The starting design was a 64-residue minibinder with two helices, the second lying across a glutathione transferase from Tremellales and making most of the contacts.

Target: MYNYSYLLLFPIWFQCHVASIRFATVRVGYMNNHSPRVALAEMEKSGKYSPRLVAKLRRRQAAHENCLEMIGFFAAVVVAGNTAGLSSEWMNFFSMGYFLLRWVYIYAYIKIDSDKLSLLRTLVWYTLNGLMLATLIKAGKAVNGGVGLLG

Starting design: ARHFAPRFRAFLLRIHAAISRATGDPEIDPFTGFVVEPFVLFAEADDADLEEDLEESEEAAEGQ

In silico complex, binder last:
Amino acid sequence: MYNYSYLLLFPIWFQCHVASIRFATVRVGYMNNHSPRVALAEMEKSGKYSPRLVAKLRRRQAAHENCLEMIGFFAAVVVAGNTAGLSSEWMNFFSMGYFLLRWVYIYAYIKIDSDKLSLLRTLVWYTLNGLMLATLIKAGKAVNGGVGLLG
Amino acid sequence: ARHFAPRFRAFLLRIHAAISRATGDPEIDPFTGFVVEPFVLFAEADDADLEEDLEESEEAAEGQ
Repeated sequence: MYNYSYLLLFPIWFQCHVASIRFATVRVGYMNNHSPRVALAEMEKSGKYSPRLVAKLRRRQAAHENCLEMIGFFAAVVVAGNTAGLSSEWMNFFSMGYFLLRWVYIYAYIKIDSDKLSLLRTLVWYTLNGLMLATLIKAGKAVNGGVGLLG
Repeated sequence: ARHFAPRFRAFLLRIHAAISRATGDPEIDPFTGFVVEPFVLFAEADDADLEEDLEESEEAAEGQ
């Protein structure tokens, strides 16, 4: 089976950029190239943009920042798993699962403005970290010749 | 209303075709649908959401 986990690193990186407020603000007419925090403050003070729009952009930026916080660790786990010789089946499941779950998280920011968003974030967070931990455990076992932690 | 998503889809498909041609690897083609479609779906949802919120913003600004 072809192993797409390395190839997925680029789309997962691009996913972070698609989530950025820069991908949105140009489309709503904000023309300044300031930092996200400055841009959001200017948009809020200007009165040209509804509070609902600005609030959505703030949540979008938070999602983007979360993506950036996790992607480095994800990339390291992909390299560790492949270097340790984990199966293409597992590495495809892991990386494709990560990709789809990040979309679930980002999409929820567009459509859900409620306490359900917080619960969804928590569920996605646990699932992604669980997958990363499982992959690291598998990689650790593989590099020790299949010997578990206790022997 | 501006429909960014169809142009984004066209762009992504052109990029994929270029990569396929450059690498000559037939295993890349199944990857396209899995990767590209979620980006297009997100852009479609994003177009609709931003258009709605921009209309609300224009109404708020005019109400001043």

Binder Phe31, Phe34, Phe39 and Phe42 covered a largely hydrophobic surface, while Asp46, Asp47, Asp49 and Asp53 met a basic patch formed by target Arg27, Arg52, Lys56 and Arg60. All structures and binding changes here were computed, not measured. Each variant was built on the best design so far, the parent, and edits always refer to the binder.

Ile28Val+Phe31Tyr changed an isoleucine resting on target Leu7 and a ring against target Tyr4, Leu7, Leu8 and Pro11. Predicted affinity seemed about the same as the parent's, so the parent stayed. The valine also reached target Tyr2 and the new hydroxyl hydrogen-bonded to the backbone of target Leu7, perhaps only repaying the cost of shedding water.

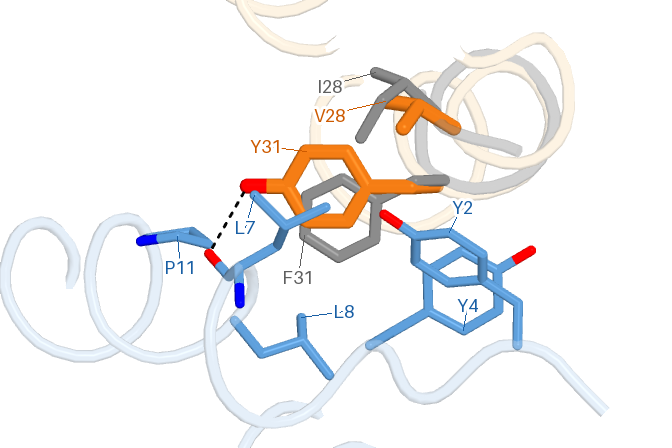
Ile28Val+Phe31Tyr, with old side chains gray and new ones orange, beside target Tyr2, Tyr4, Leu7, Leu8 and Pro11 in blue. Only one of the repeated predictions is pictured each time, with dashes for its possible hydrogen bonds; the text goes by what most predictions agree on, which may be fewer bonds.

Asp25Glu+Leu54Tyr lengthened a loop residue hydrogen-bonded to target Tyr2 and enlarged a leucine on target Val28. With these edits, the complex was predicted to be far less stable. No reliable pose emerged, leaving the cause open.

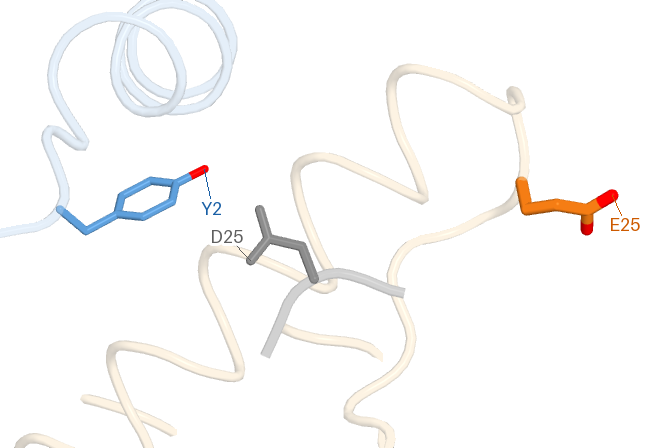
Asp25Glu, laid onto the parent's pose, beside target Tyr2.

Phe39His+Asp53Gln altered the ring nestled among target Pro11, Phe14, Gln15, Val18, Phe99 and Trp103, and an aspartate paired with target Arg52 and Lys56. The pair severely compromised predicted affinity. The binder could not be placed with confidence; a polar ring in a greasy pocket and the lost charge were both plausible causes.

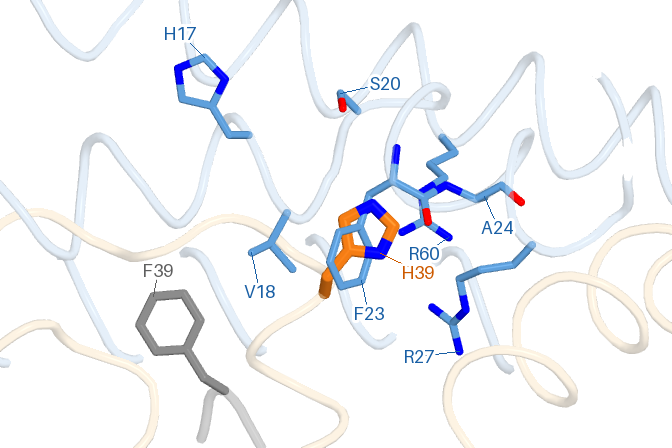
Phe39His, overlaid on the parent's pose, with target His17, Val18 and Phe23.

Phe39Trp+Ala61Arg enlarged that same ring and replaced an alanine grazing target Gly47 and Lys48. Modelled affinity appeared far below the parent's. The pose was uncertain, but the indole may have been too big for the pocket.

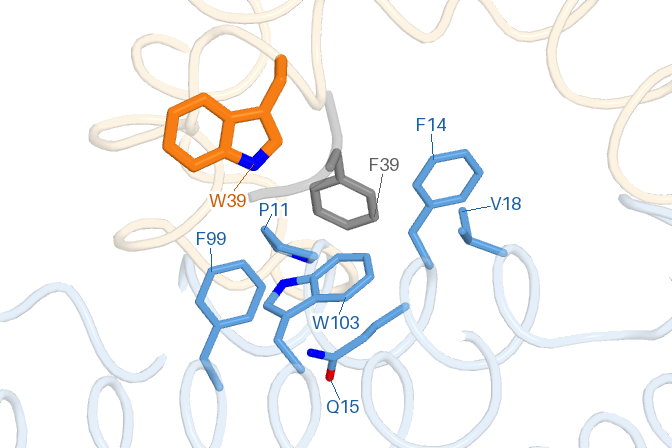
Phe39Trp in the parent's pose, among target Pro11, Phe14, Phe99 and Trp103.

Val40Thr+Ser57Asp changed a valine with no lasting contact and a serine that lay against target Tyr49 and hydrogen-bonded to target Ser50. The resulting complex was expected to be much less stable. It had no dependable pose, though aspartate's inability to donate a hydrogen bond might have mattered.

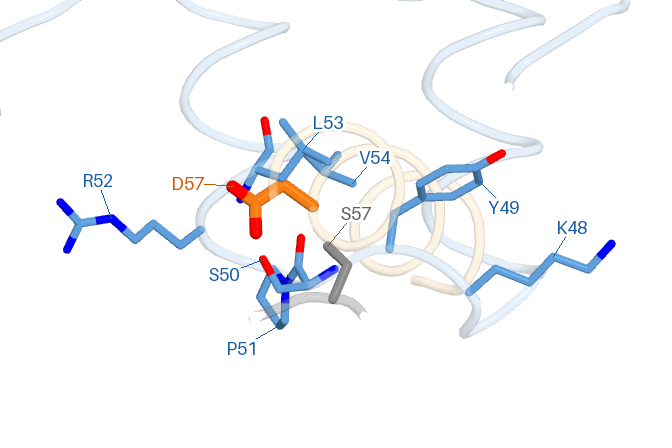
Ser57Asp, laid onto the parent's pose, near target Tyr49, Ser50 and Arg52.

Asp25Trp+Phe42Ile replaced the hydrogen-bond partner of target Tyr2 and a ring touching target Val18, Arg60, Trp103, Ile106 and Ile110. These edits sharply reduced computed affinity. Placement was unreliable, but isoleucine probably could not span the surface the ring had covered.

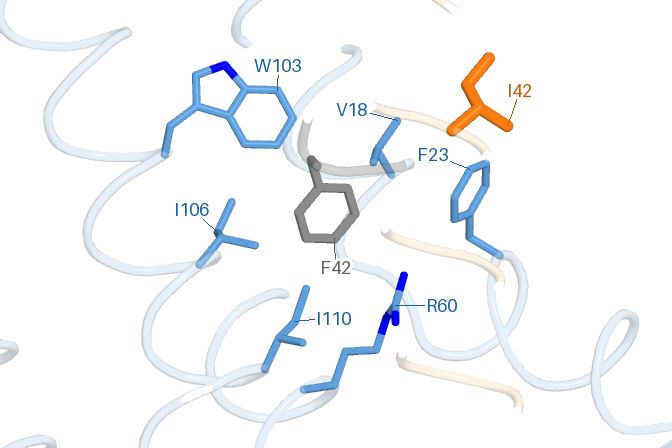
Phe42Ile in the parent's pose, among target Val18, Trp103, Ile106 and Ile110.

Val35Ala+Ala61Glu trimmed a valine on target Pro11 and added charge where alanine skimmed target Gly47 and Lys48. Predicted affinity came out far lower than the parent's. Without a trustworthy pose, lost hydrophobic packing was only a guess, especially as both variants with a charge at binder position 61 fared badly.

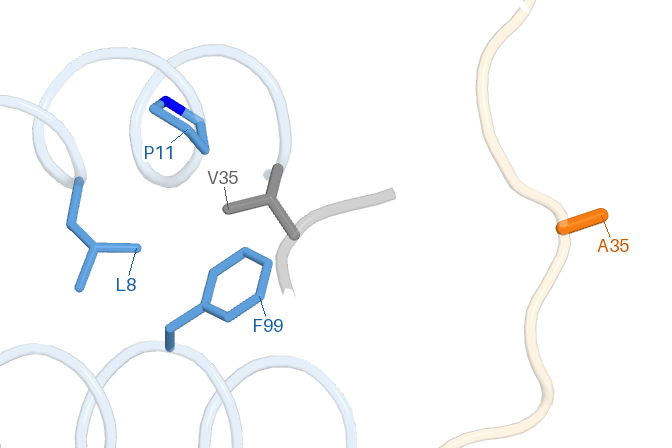
Val35Ala, overlaid on the parent's pose, with target Leu8, Pro11 and Phe99.

Phe42Leu+Asp46Val+Glu56Leu changed the ring beside target Trp103, an aspartate bridging target Arg27 and Arg60, and a glutamate against target Ser50. With all three, the modelled complex was less stable. Its geometry was doubtful, but giving up aromatic surface and salt bridges could each have contributed.

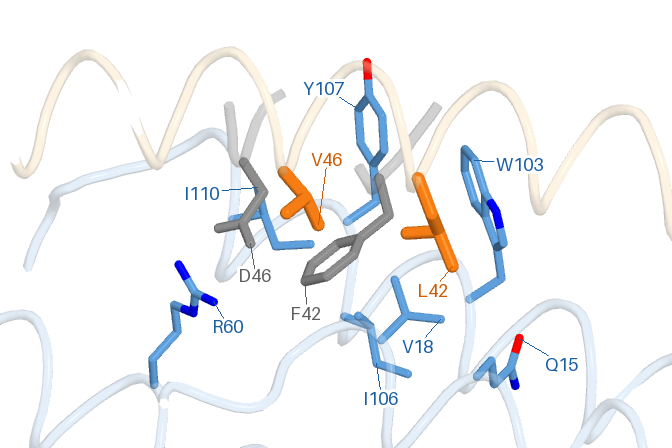
Phe42Leu+Asp46Val near target Val18, Arg60, Trp103 and Ile110.

Pro38Thr+Ala43Val replaced a proline on target Phe99 and Trp103 and an alanine just reaching target Arg27. The pair boosted predicted affinity and was carried forward. Threonine kept the proline's contacts and added a hydrogen bond to target Trp103, while valine reached target Phe23. Either could have helped, as could removing a proline from within a helix. Elsewhere, binder Asp25 lost its hydrogen bond to target Tyr2.

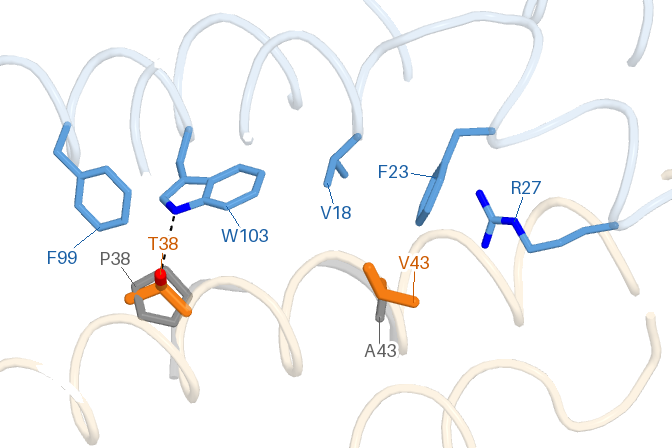
Pro38Thr+Ala43Val with target Phe23, Arg27, Phe99 and Trp103.

Ala1Val+Phe4Leu+Leu50Phe changed an alanine on target Arg27, a ring on target Phe23 and Arg27, and a leucine on target Ala24 and Val28. Computed affinity appeared higher, and this became the parent. Binder Leu4 added target Val26, and Phe50 extended to target Arg27 and Leu53. Binder Val1 hardly touched the target, although neighbouring Arg2 gained a backbone hydrogen bond to target Arg27. Better hydrophobic fit seemed likely, but no single edit could be credited.

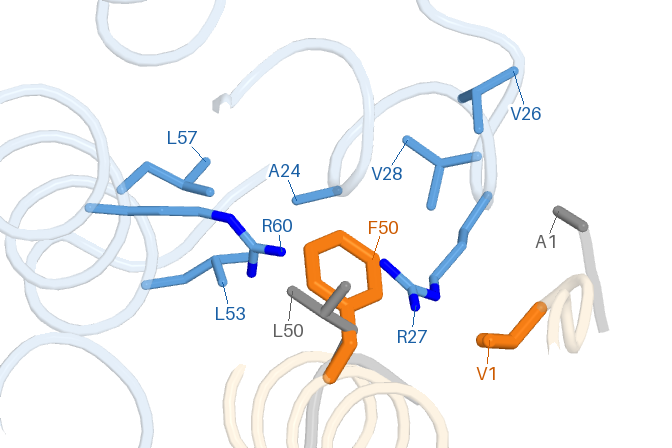
Ala1Val+Leu50Phe near target Ala24, Arg27, Val28 and Leu53.

Leu13Asp+Glu52Gln changed two residues with no consistent target contact. With them, the complex was predicted to be more stable, and both were kept. Neither new side chain engaged the target. Binder Glu27 gained contacts with target Tyr2 and Tyr4, and binder Arg2 lost its backbone bond, but these indirect shifts did not clearly explain the gain.

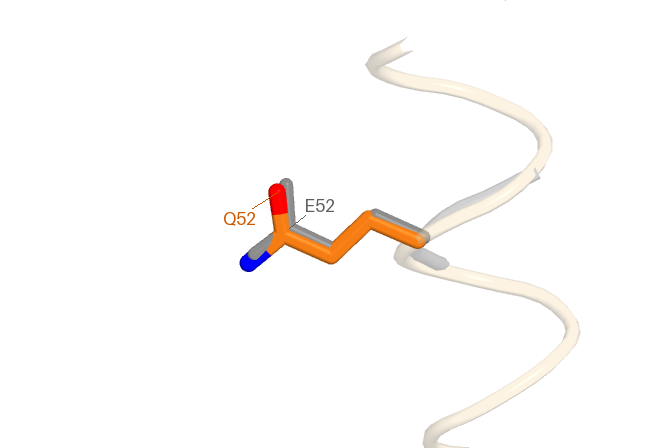
Glu52Gln, with no target residue close enough to draw.

Asp25Ser+Phe39Trp altered an aspartate now only brushing target Tyr2 and the ring in the pocket lined by target Phe14, Phe99 and Trp103. The edits greatly weakened predicted binding. No convincing pose was found, and this repeat of the earlier tryptophan result strengthened the suspicion of crowding.

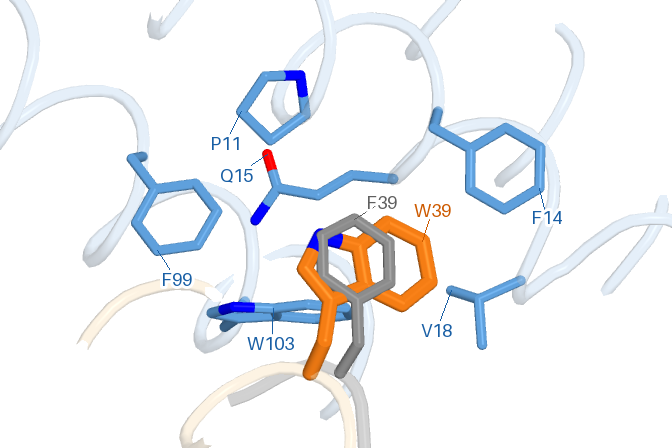
Phe39Trp among target Pro11, Phe14, Phe99 and Trp103.

Glu27Met+Phe31Ile+Phe50Glu replaced a glutamate hydrogen-bonded to target Tyr4, a ring on target Tyr4, Leu7, Leu8 and Met96, and a ring on target Ala24, Arg27, Val28 and Leu53. Modelled affinity looked far lower than the parent's. Methionine made no lasting contact, isoleucine kept only target Tyr4, and the new glutamate only target Arg27. Stripping two hydrophobic patches probably cost more than a charge near arginine could repay.

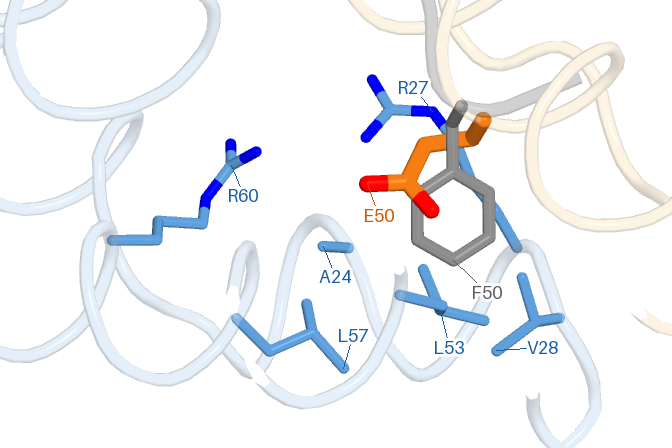
Phe50Glu beside target Ala24, Arg27, Val28 and Leu53.

Glu27Asn+Asp49Ala removed two acids, one against target Tyr2 and Tyr4, the other salt-bridged to target Lys56. The complex was expected to be more stable, and the variant became the parent. Asparagine retained the packing on target Tyr2 and the backbone hydrogen bond to target Tyr4, while alanine merely grazed target Ile110. Contacts were mostly lost, so they did not explain the gain; alanine may have steadied an acid-crowded helix.

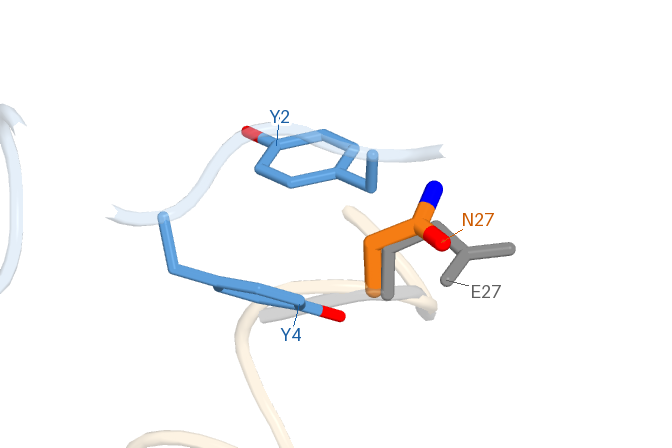
Glu27Asn beside target Tyr2 and Tyr4.

Arg2Leu+Leu4Arg exchanged an arginine skimming target Arg27 and a leucine on target Phe23, Val26 and Arg27. The swap badly compromised predicted affinity. The new leucine made only glancing contact, the arginine kept only target Arg27, and binder Phe8 lost target Phe23. A positive charge likely suited neither the hydrophobic patch nor the adjacent target arginine.

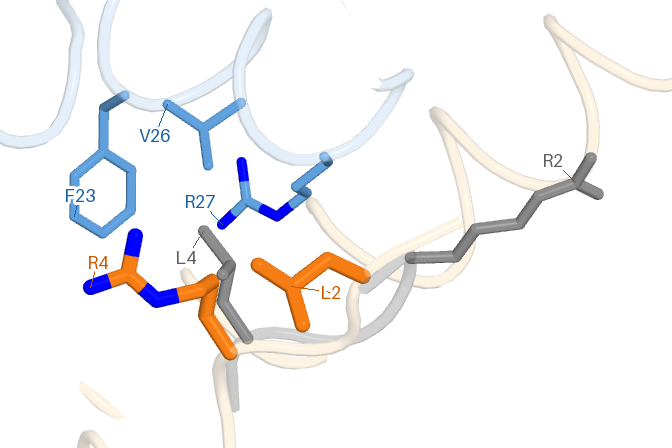
Arg2Leu+Leu4Arg near target Phe23, Val26 and Arg27.

Leu4Phe+Ala10Pro+Asn27Glu restored the original residues beside target Phe23 and Tyr4 and replaced a first-helix alanine with no steady contact. Computed affinity seemed far below the parent's. Phenylalanine held the leucine's contacts, but glutamate lost the backbone bond to target Tyr4. Since both restored residues had served in earlier parents, helix disruption by proline was the likeliest cause.

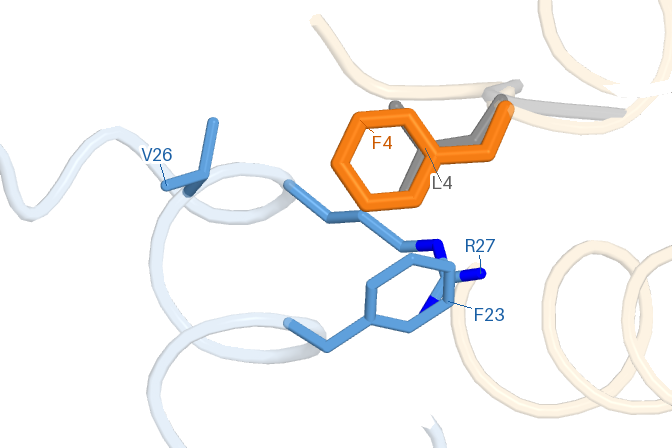
Leu4Phe against target Phe23, Val26 and Arg27.

Phe34Leu+Phe42Val replaced one ring on target Met96 and Leu100 and another on target Val18, Trp103, Ile106, Tyr107 and Ile110. With both edits, the predicted complex was far less stable. Leucine retained only target Met96 and valine only target Trp103, suggesting that the smaller side chains left this surface underfilled.

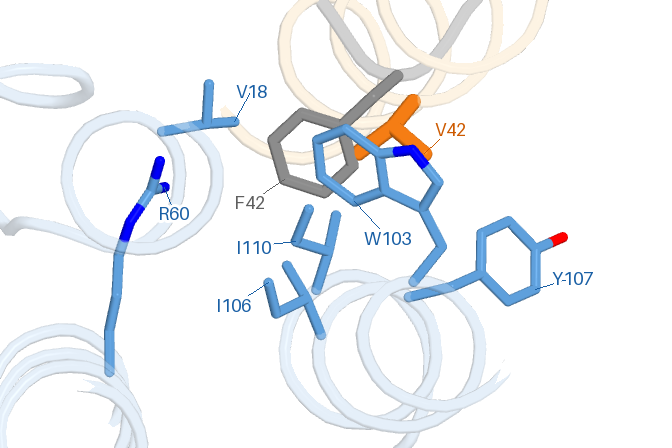
Phe42Val among target Val18, Trp103, Ile106, Tyr107 and Ile110.

Ile28Val+Phe42Gly+Glu56Asp shortened the partners of target Leu7 and Arg52 and removed the ring between target Val18 and Ile110. The edits cut predicted affinity steeply, and the pose was unresolved. Ile28Val had been tolerated earlier, so suspicion fell mainly on glycine, which offers no side chain and tends to loosen helices.

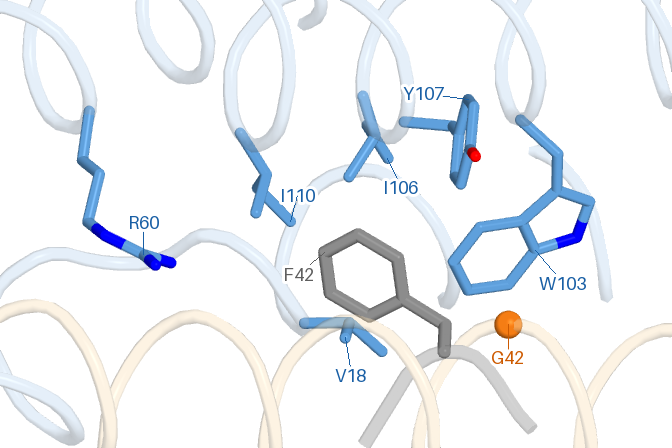
Phe42Gly with target Val18, Trp103, Tyr107 and Ile110.

The best design overall was the parent established by Glu27Asn+Asp49Ala. It carried Ala1Val+Phe4Leu+Leu13Asp+Glu27Asn+Pro38Thr+Ala43Val+Asp49Ala+Leu50Phe+Glu52Gln and was predicted to bind far better than the start, with a confidently modelled interface.

Final design: VRHLAPRFRAFLDRIHAAISRATGDPNIDPFTGFVVETFVLFVEADDAAFEQDLEESEEAAEGQ

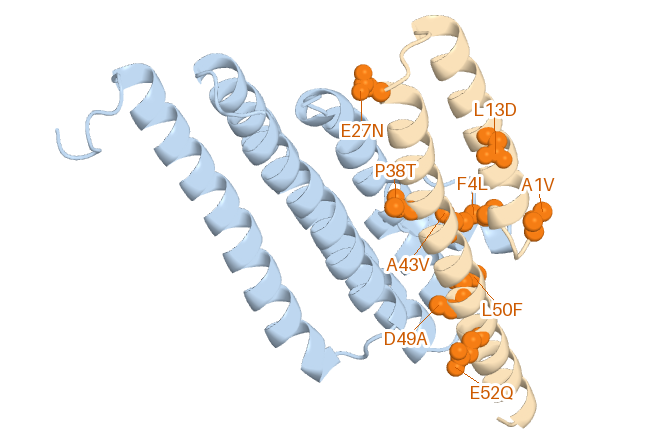
The final complex, with the target pale blue, the binder pale orange and side chains that differ from the start as orange spheres.

The predictions favored a helix with a broad aromatic face: binder Phe39 and Phe42 around target Val18 and Trp103, Phe31 or a tyrosine by target Leu7, Phe34 on target Met96 and Leu100, and Phe50 between target Ala24 and Leu53. Smaller hydrophobic residues at binder positions 4, 35 and 43 filled the margins, and binder Asn27, Thr38 and Ser57 supplied hydrogen bonds. Acids at binder positions 46, 47, 53 and 56 matched the target's basic patch, whereas the one at 49 was dispensable. Because edits always came in groups, the lessons for single positions remained inferences. Even so, the predictions argued against shrinking binder Phe42, putting histidine or tryptophan at 39, placing charge at 4, 50 or 57, and introducing proline into the first helix at position 10.